Side-chain preferences of a minibinder against SoxS

A methionine on one helix of SoxS offers a binder a flexible, nonpolar side chain, with aspartates close by and a valine in the following loop. SoxS is the superoxide response transcriptional regulator of Enterobacterales, and the binder is a helical protein of 85 residues. All structures and binding outcomes described here come from computation, and none is measured.

The target sequence is MSHQQIVQTLIEWIDEHIDQPLNIDVVARKSGYSKWYLQRMFRQVMHQTLGDYIRQRRLSMAAVELRTTQRPIFDIAMDLGYVSQQTFSRVFRREFDRTPSDYRHQISA

The starting binder is DEEEEEDLEEAADEDPEDMTERERRFRALFTGYYIASQQGNLAGMRAIFAQLAQLMGPEATERRIRLFERYFRLLEARRAARRAQ

Structure prediction before any mutation:
């Protein structure tokens, strides 16, 4: 298998399990590859770290939750691995150009 | 994970006065669990775990306890570094 094919398979698996605990250790254990080898392949194919990819996918999932539920924002933040709502808000704004609160209350334009 | 460590570092620099009441409540419970853990207070750990599990389920509780343990260890390391200067 090429690195591109391996990474594509990993992305599909990650997307299917994005709502569960995921980090490089979990992916390595499931895939049977070393953490170093996974990061090397992921950087070569995706031009970002595996951790960055997981973060971006989880922020997208959080964006859906913000618009489809009334869950407290801090609870969503903890699900994504943040100990602080303020930190989550800064990371979210960097990706979506608005805070989680603003995003939740914004009528789709 | 490097991204998670960066997020914990940002949280450590934040002004605690900006926390919501819900955030303060959960932080107090996670802090209590951490202290009980360091003291070997198994009964305290079980009682706090049960409270957290009632609120968010046992699997989420385990994940979030580990997350906050990493954060509290980071805070301890920063505090120790400041004392060494």
């Amino acid at each position: 298998m090429s690195h591109q094919q391996i990474v594509q398979t990993l992305i599909e698996w990650i997307d299917e399990h994005i709502d569960q605990p995921l980090n490089i250790d979990v992916v390595a254990r499931k895939s049977g590859y070393s953490k170093w080898y996974l990061q090397r392949m992921f950087r070569q194919v995706m031009h970002q770290t595996l951790g960055d990819y997981i973060r971006q996918r989880r922020l997208s999932m959080a964006a859906v939750e913000l618009r489809t539920t009334q869950r407290p924002i801090f609870d969503i933040a903890m699900d994504l691995g943040y100990v602080s709502q303020q930190t989550f808000s800064r990371v979210f704004r960097r990706e979506f150009d608005r805070t989680p609160s603003d995003y939740r209350h914004q009528i789709s334009a | 994970d490097e991204e998670e460590e960066e997020d914990l570092e940002e949280a450590a620099d934040e002004d605690p006065e900006d926390m919501t009441e819900r955030e303060r409540r959960f932080r107090a419970l996670f802090t209590g669990y951490y202290i009980a853990s360091q003291q070997g207070n198994l009964a305290g750990m079980r009682a706090i775990f049960a409270q957290l599990a009632q609120l968010m389920g046992p699997e989420a509780t385990e994940r979030r306890i580990r997350l906050f343990e990493r954060y509290f260890r980071l805070l301890e390391a920063r505090r120790a570094a400041r004392r060494a200067q």

In the starting model, binder Phe26 and Phe30 lie against that methionine, target Met78, while binder Leu8, Leu67, Phe68 and Tyr71 gather around target Val83. Salt bridges flank this patch. Every change below is in the binder, and each mutant is built on and compared with the baseline, the best design up to that point.

In the Arg22Ala/Phe68Leu mutant, predicted binding is far weaker than in the baseline. Arg22, in the second helix, rests on target Pro72 and forms a salt bridge with target Asp75, which alanine cannot do. Leucine also offers target Val83 less surface than Phe68. No reliable pose emerges, so these explanations are inferences from the baseline.

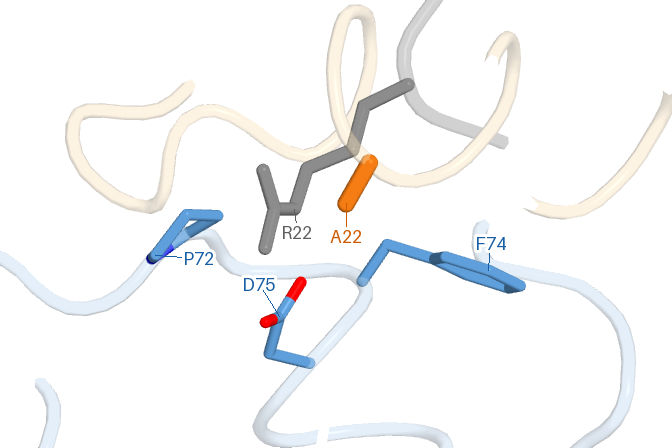
Arg22Ala on the baseline pose, with the old side chain gray, the new one orange, and target Pro72, Phe74 and Asp75 blue. In every panel, a dashed line is a polar contact in that particular model; a bond that most other predictions lack is treated as absent in the text.

Given Glu10Tyr/Arg63Pro/Leu67Tyr, the mutant is expected to fall far short of the baseline. The original residues touch target Thr87, Pro21 and the Gly81/Val83 loop, respectively. Proline may distort the fourth helix and tyrosine may crowd the loop, but the placement is too uncertain to tell.

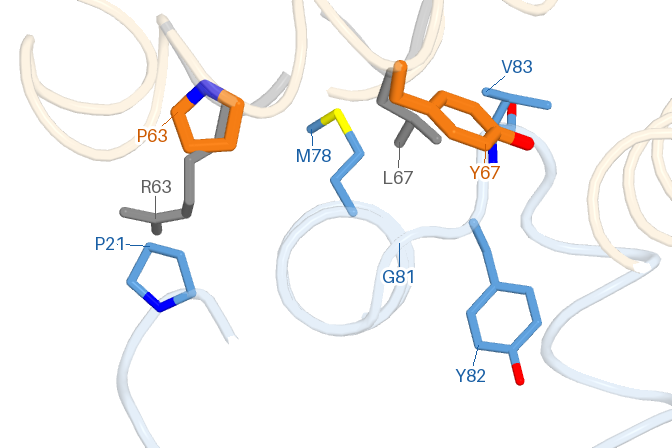
Leu67Tyr and Arg63Pro near target Pro21, Gly81 and Val83.

Glu14Asp/Arg64Tyr is predicted to destabilize the complex greatly. Glu14, in a binder loop, bonds to target Ser84, Thr87 and Arg90, and aspartate has a shorter reach. Tyrosine removes the salt bridge from Arg64 to target Asp79, along with a possible repulsion from target Arg71. Without a dependable pose, the cause stays open.

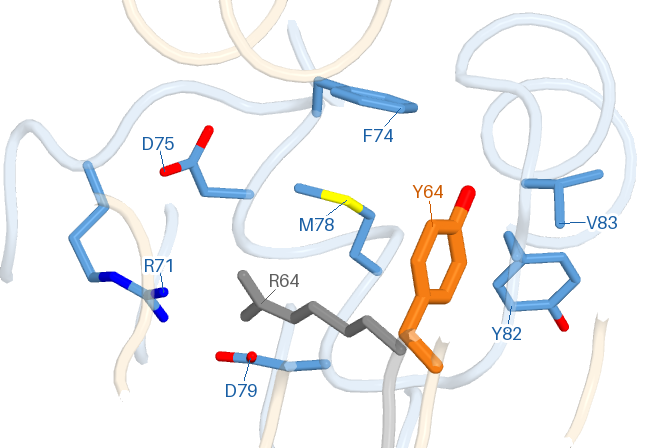
Arg64Tyr near target Arg71, Met78 and Asp79.

With Glu4Asn/Leu67His/Tyr71Trp, modelled binding is much weaker than the baseline's, and the binder has no clear position. Glu4 only grazes the target, whereas Leu67 and Tyr71 both cover target Val83. A polar histidine and a larger indole ring may fit that nonpolar surface poorly.

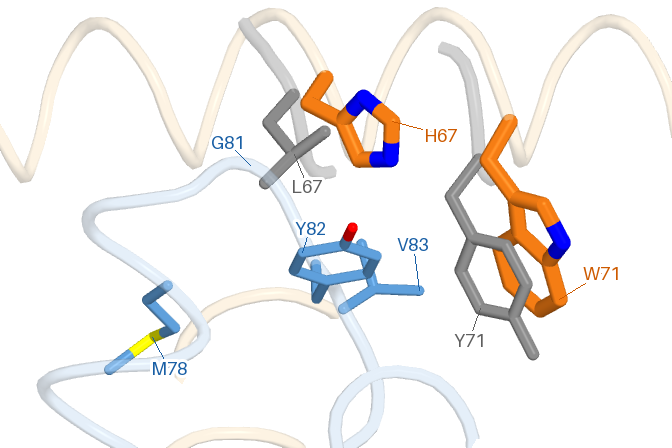
Leu67His and Tyr71Trp around target Gly81 and Val83.

Arg64Tyr/Tyr71Trp is expected to bind far less well than the baseline. The mutant gives up the charge pairing with target Asp79 and enlarges the ring beside target Val83. Its new contacts cannot be established, and neither change can be singled out.

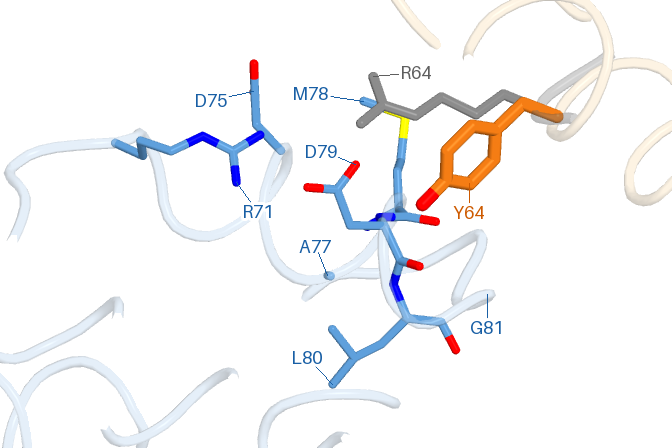
Arg64Tyr beside target Asp75, Met78 and Asp79.

The computed effect of Glu4Phe/Glu14Tyr/Phe30Ile is a large loss of stability, with no settled pose. Tyrosine cannot keep the salt bridge from Glu14 to target Arg90, and isoleucine may not reach target Met78 as Phe30 does.

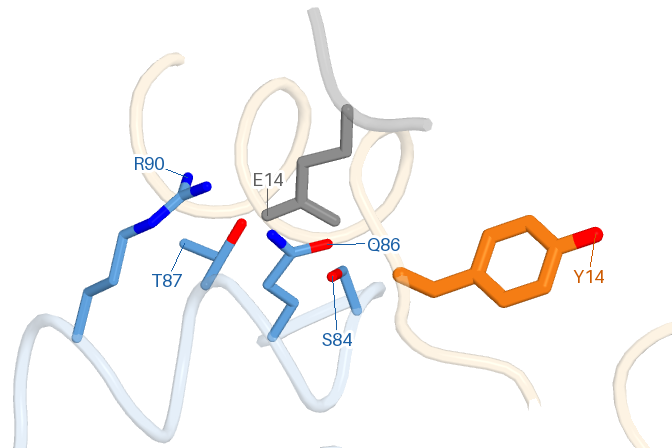
Glu14Tyr among target Ser84, Gln86, Thr87 and Arg90.

In Glu3Lys/Phe26Arg/Arg63Lys, the predicted bond with the target is far weaker than in the baseline. Lysine at position 3 could relieve repulsion from target Asp52 but brings a positive charge near target Arg55. Arginine replaces a ring that lies on target Phe74 and Met78, plausibly a costly exchange, although the model offers no trustworthy arrangement to check.

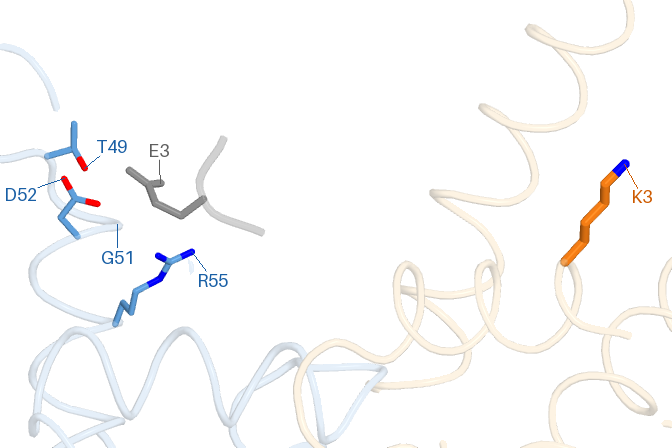
Glu3Lys near target Thr49, Asp52 and Arg55.

Given Glu3Tyr/Glu14Ser, binding is expected to fall well below the baseline. Glu3 hydrogen-bonds to target Thr49, and Glu14 pairs with target Arg90. Losing both carboxylates may loosen this acidic stretch of the binder, though its position is now unresolved.

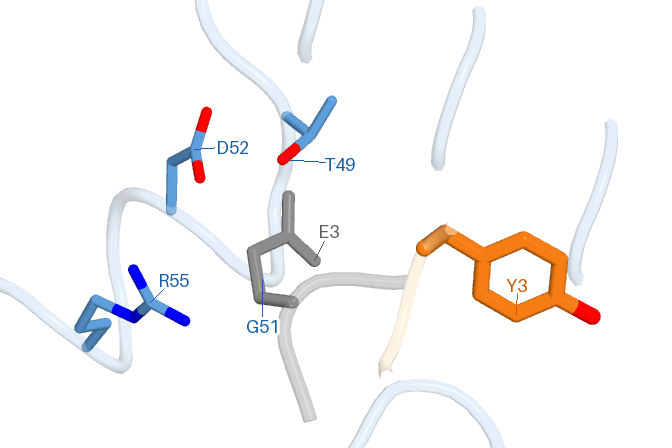
Glu3Tyr near target Thr49, Gly51, Asp52 and Arg55.

Glu14Asp/Glu23Leu/Arg64Tyr strongly destabilizes the predicted complex. Leucine could preserve the contact of Glu23 with target Phe74, but its side chain cannot hydrogen-bond to the backbone of target Gln85. As with the other two changes on their own, no convincing pose is found.

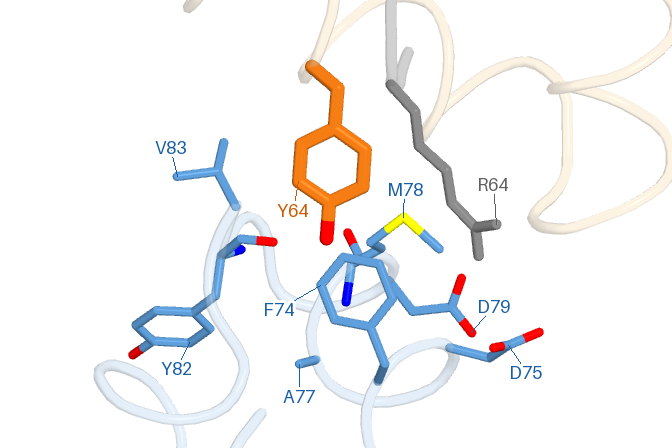
Arg64Tyr with target Phe74, Asp75, Met78 and Asp79.

For Glu14Val/Asp15Tyr/Phe30Lys, computed binding is much weaker than the baseline's. The binder loop loses acidic groups near target Gln86 and Arg90, and a charged lysine replaces a ring on target Met78. Both seem unfavorable, but the mutant cannot be placed with confidence.

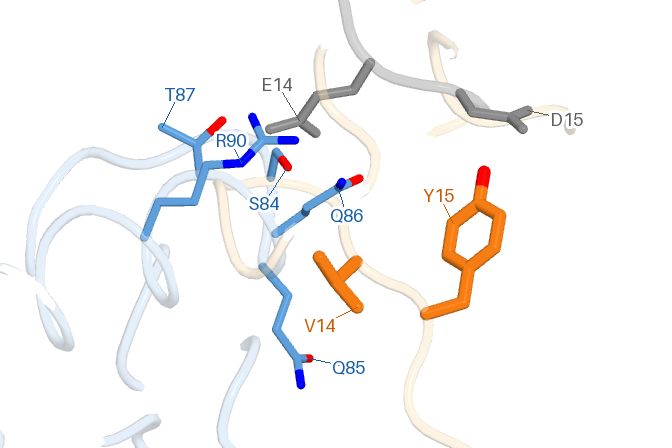
Glu14Val and Asp15Tyr near target Ser84, Gln86 and Arg90.

Glu6Arg/Met56Phe is expected to surpass the baseline. Met56, in the third helix, only brushes target Met78, whereas Phe56 packs against both Met78 and Asp75 of the target. Position 6 has no steady contact before or after, so the broad ring is the likelier contributor, though it is not tested alone. Binder Arg63 and Glu3 gain salt bridges to target Asp79 and Arg94, respectively, while binder Phe30 leaves Met78. This mutant becomes the baseline.

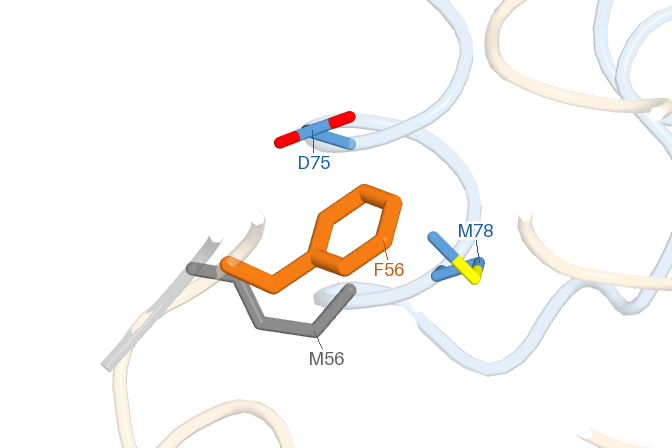
Met56Phe against target Asp75 and Met78, with the old binder laid onto the new pose.

Ala11Trp/Thr20Ser/Leu67Thr is predicted to destabilize the complex severely. Trp11 gains contact with target Val83, but the shorter, polar Thr67 loses it and keeps only target Gly81. Ser20 remains peripheral. Binder Glu23 and Arg27 lose their hydrogen bonds to the target backbone, and binder Phe26 leaves target Met78, suggesting that the second helix sits less snugly.

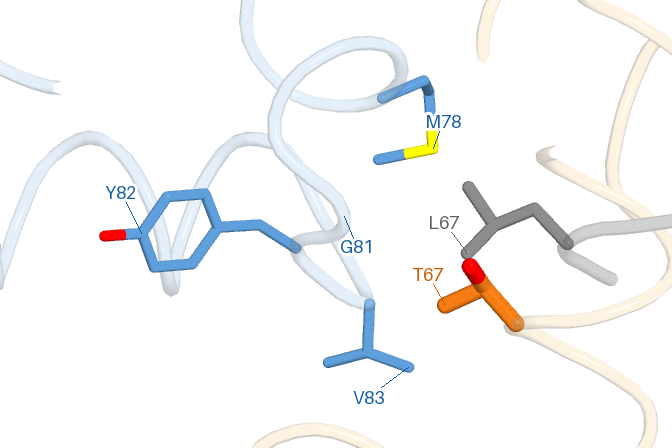
Leu67Thr near target Met78, Gly81 and Val83.

In the Leu8Thr/Arg27Tyr/Phe68Ile mutant, modelled binding is weaker than in the baseline. Tyr27 keeps the hydrogen bond to the backbone of target Val83 and adds contact with target Phe74. However, Thr8 loses Val83, Ile68 only skims the Met78/Val83 surface that Phe68 covers, and the pose shifts. Thinner nonpolar packing probably outweighs the added ring.

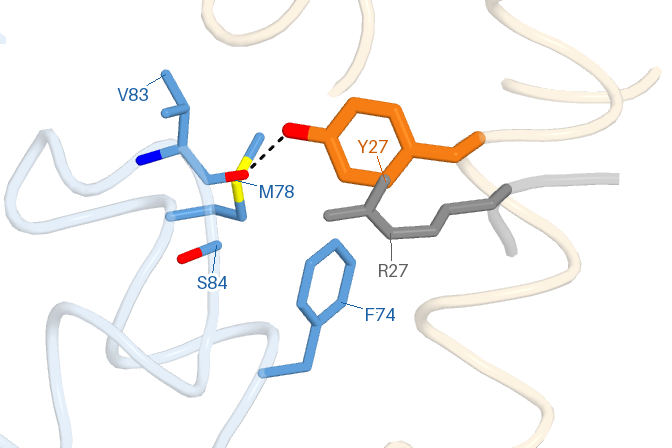
Arg27Tyr beside target Phe74, Val83 and Ser84.

Given Glu14Asp/Asp18Glu/Arg64Tyr, the mutant is expected to bind better than the baseline. Tyr64 trades salt bridges with target Asp75 and Asp79 for hydrogen bonds to the Asp75 backbone and to Asp79. It lies on target Met78 and no longer puts a positive charge beside target Arg71. Asp14 keeps the bond to target Ser84 and makes a salt bridge to target Arg90 that Glu14 lacks in the current baseline, while Glu18 remains marginal.

These changes are carried forward. Glu14Asp/Arg64Tyr fares badly on the starting design, so its value appears to depend on context. Phe56, or Arg63 already pairing with target Asp79, may provide the support, but Arg6 and Glu18 also distinguish the two cases.

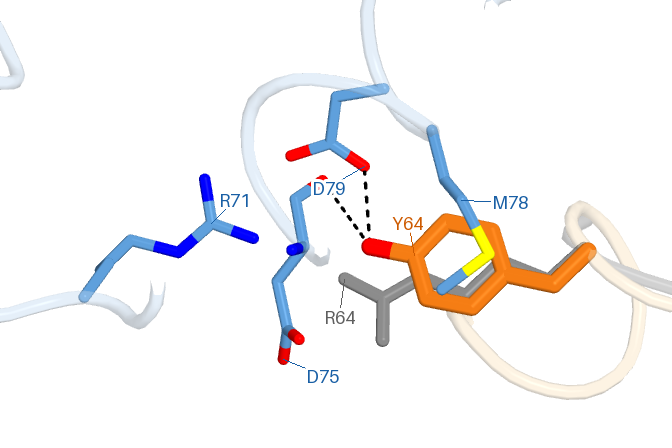
Arg64Tyr among target Arg71, Asp75, Met78 and Asp79.

Asp15Gly/Tyr64Phe leaves the predicted stability about the same, and the baseline is retained. Phe64 loses the hydrogen bonds of tyrosine but packs on target Asp75, Met78 and Asp79, and Gly15 loses a backbone hydrogen bond with target Gln86. The ring may matter more than its hydroxyl, although new contacts, such as binder Asp14 with target Thr87, could compensate.

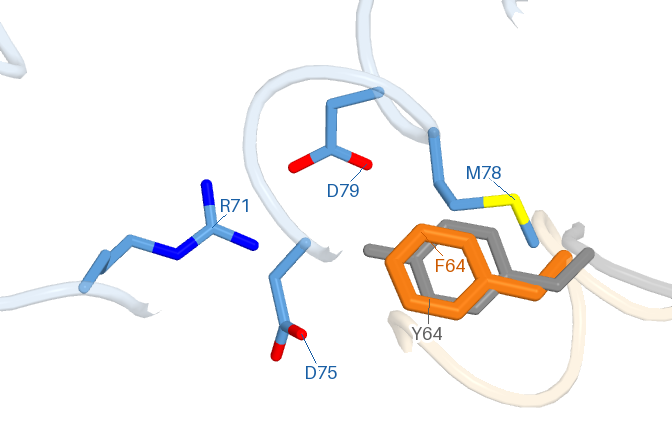
Tyr64Phe beside target Asp75, Met78 and Asp79.

With Glu18Phe/Leu67Met/Phe68Ile, the computed bond is weaker than the baseline's. Phe18 finds no steady partner, and Met67 keeps target Met78 and Gly81 but loses target Val83. Ile68 still touches Met78 and Val83, while binder Phe56 moves from Met78 toward target Phe74. Poorer coverage of the nonpolar patch is a plausible cause.

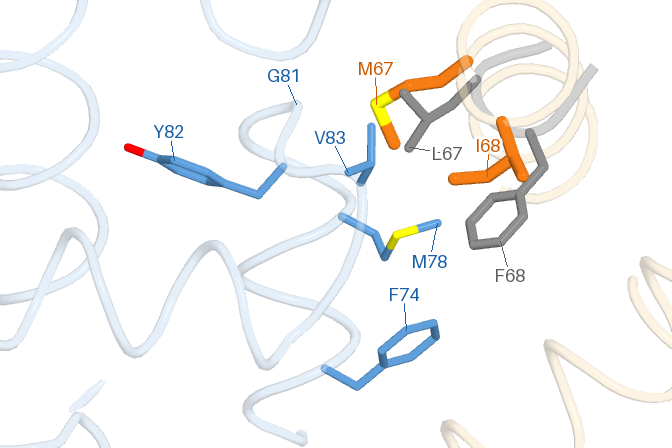
Leu67Met and Phe68Ile near target Met78, Gly81 and Val83.

Arg63Tyr/Tyr71Trp is expected to fall far short of the baseline. Tyr63 gives up the salt bridge to target Asp79 and only grazes target Gly81. Trp71 stays on target Val83, but the pose shifts and binder Phe56 loses target Met78. The missing charge may matter, although every mutant containing Trp71 also fares badly.

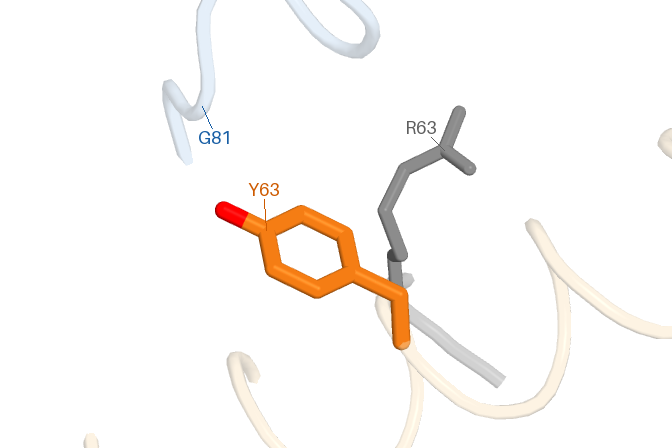
Arg63Tyr near target Gly81, with the old binder laid onto the new pose.

The best design overall carries Glu6Arg/Glu14Asp/Asp18Glu/Met56Phe/Arg64Tyr. It has a confidently modelled interface and is predicted to bind far better than the starting design.

Its sequence is DEEEERDLEEAADDDPEEMTERERRFRALFTGYYIASQQGNLAGMRAIFAQLAQLFGPEATERYIRLFERYFRLLEARRAARRAQ

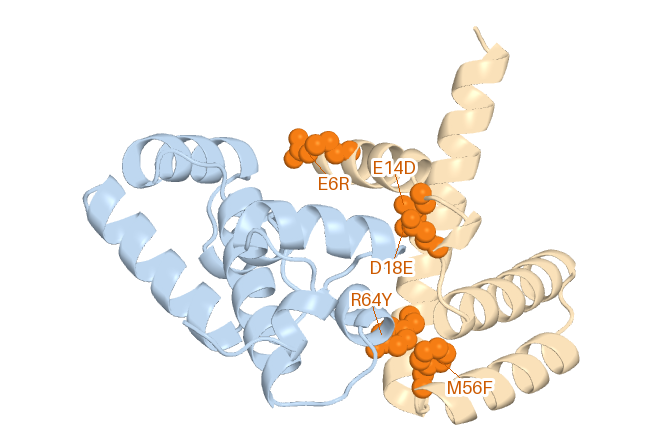
The final complex, with the target pale blue, the binder pale orange and the changed side chains as orange spheres.

The predictions favor broad nonpolar coverage of target Phe74, Met78 and Val83. In the binder, this means phenylalanine at 26, 56 and 68, leucine at 67, tyrosine at 71 and, in this setting, tyrosine or phenylalanine at 64. Around that center they favor complementary charges: binder Arg22 and Arg63 against target Asp75 and Asp79, and binder Asp7, Glu10 and Asp14 against target Arg55, Arg94 and Arg90, respectively. Binder Glu23 and Arg27 add hydrogen bonds to the target backbone.

The predictions disfavor charged side chains at binder positions 26 and 30, replacement of Leu67, smaller residues at 68, tryptophan at 71, and loss of the acid at 14 or the arginines at 22 and 63. Since every mutant combines changes, these preferences are provisional, and a change disfavored in one setting may suit another.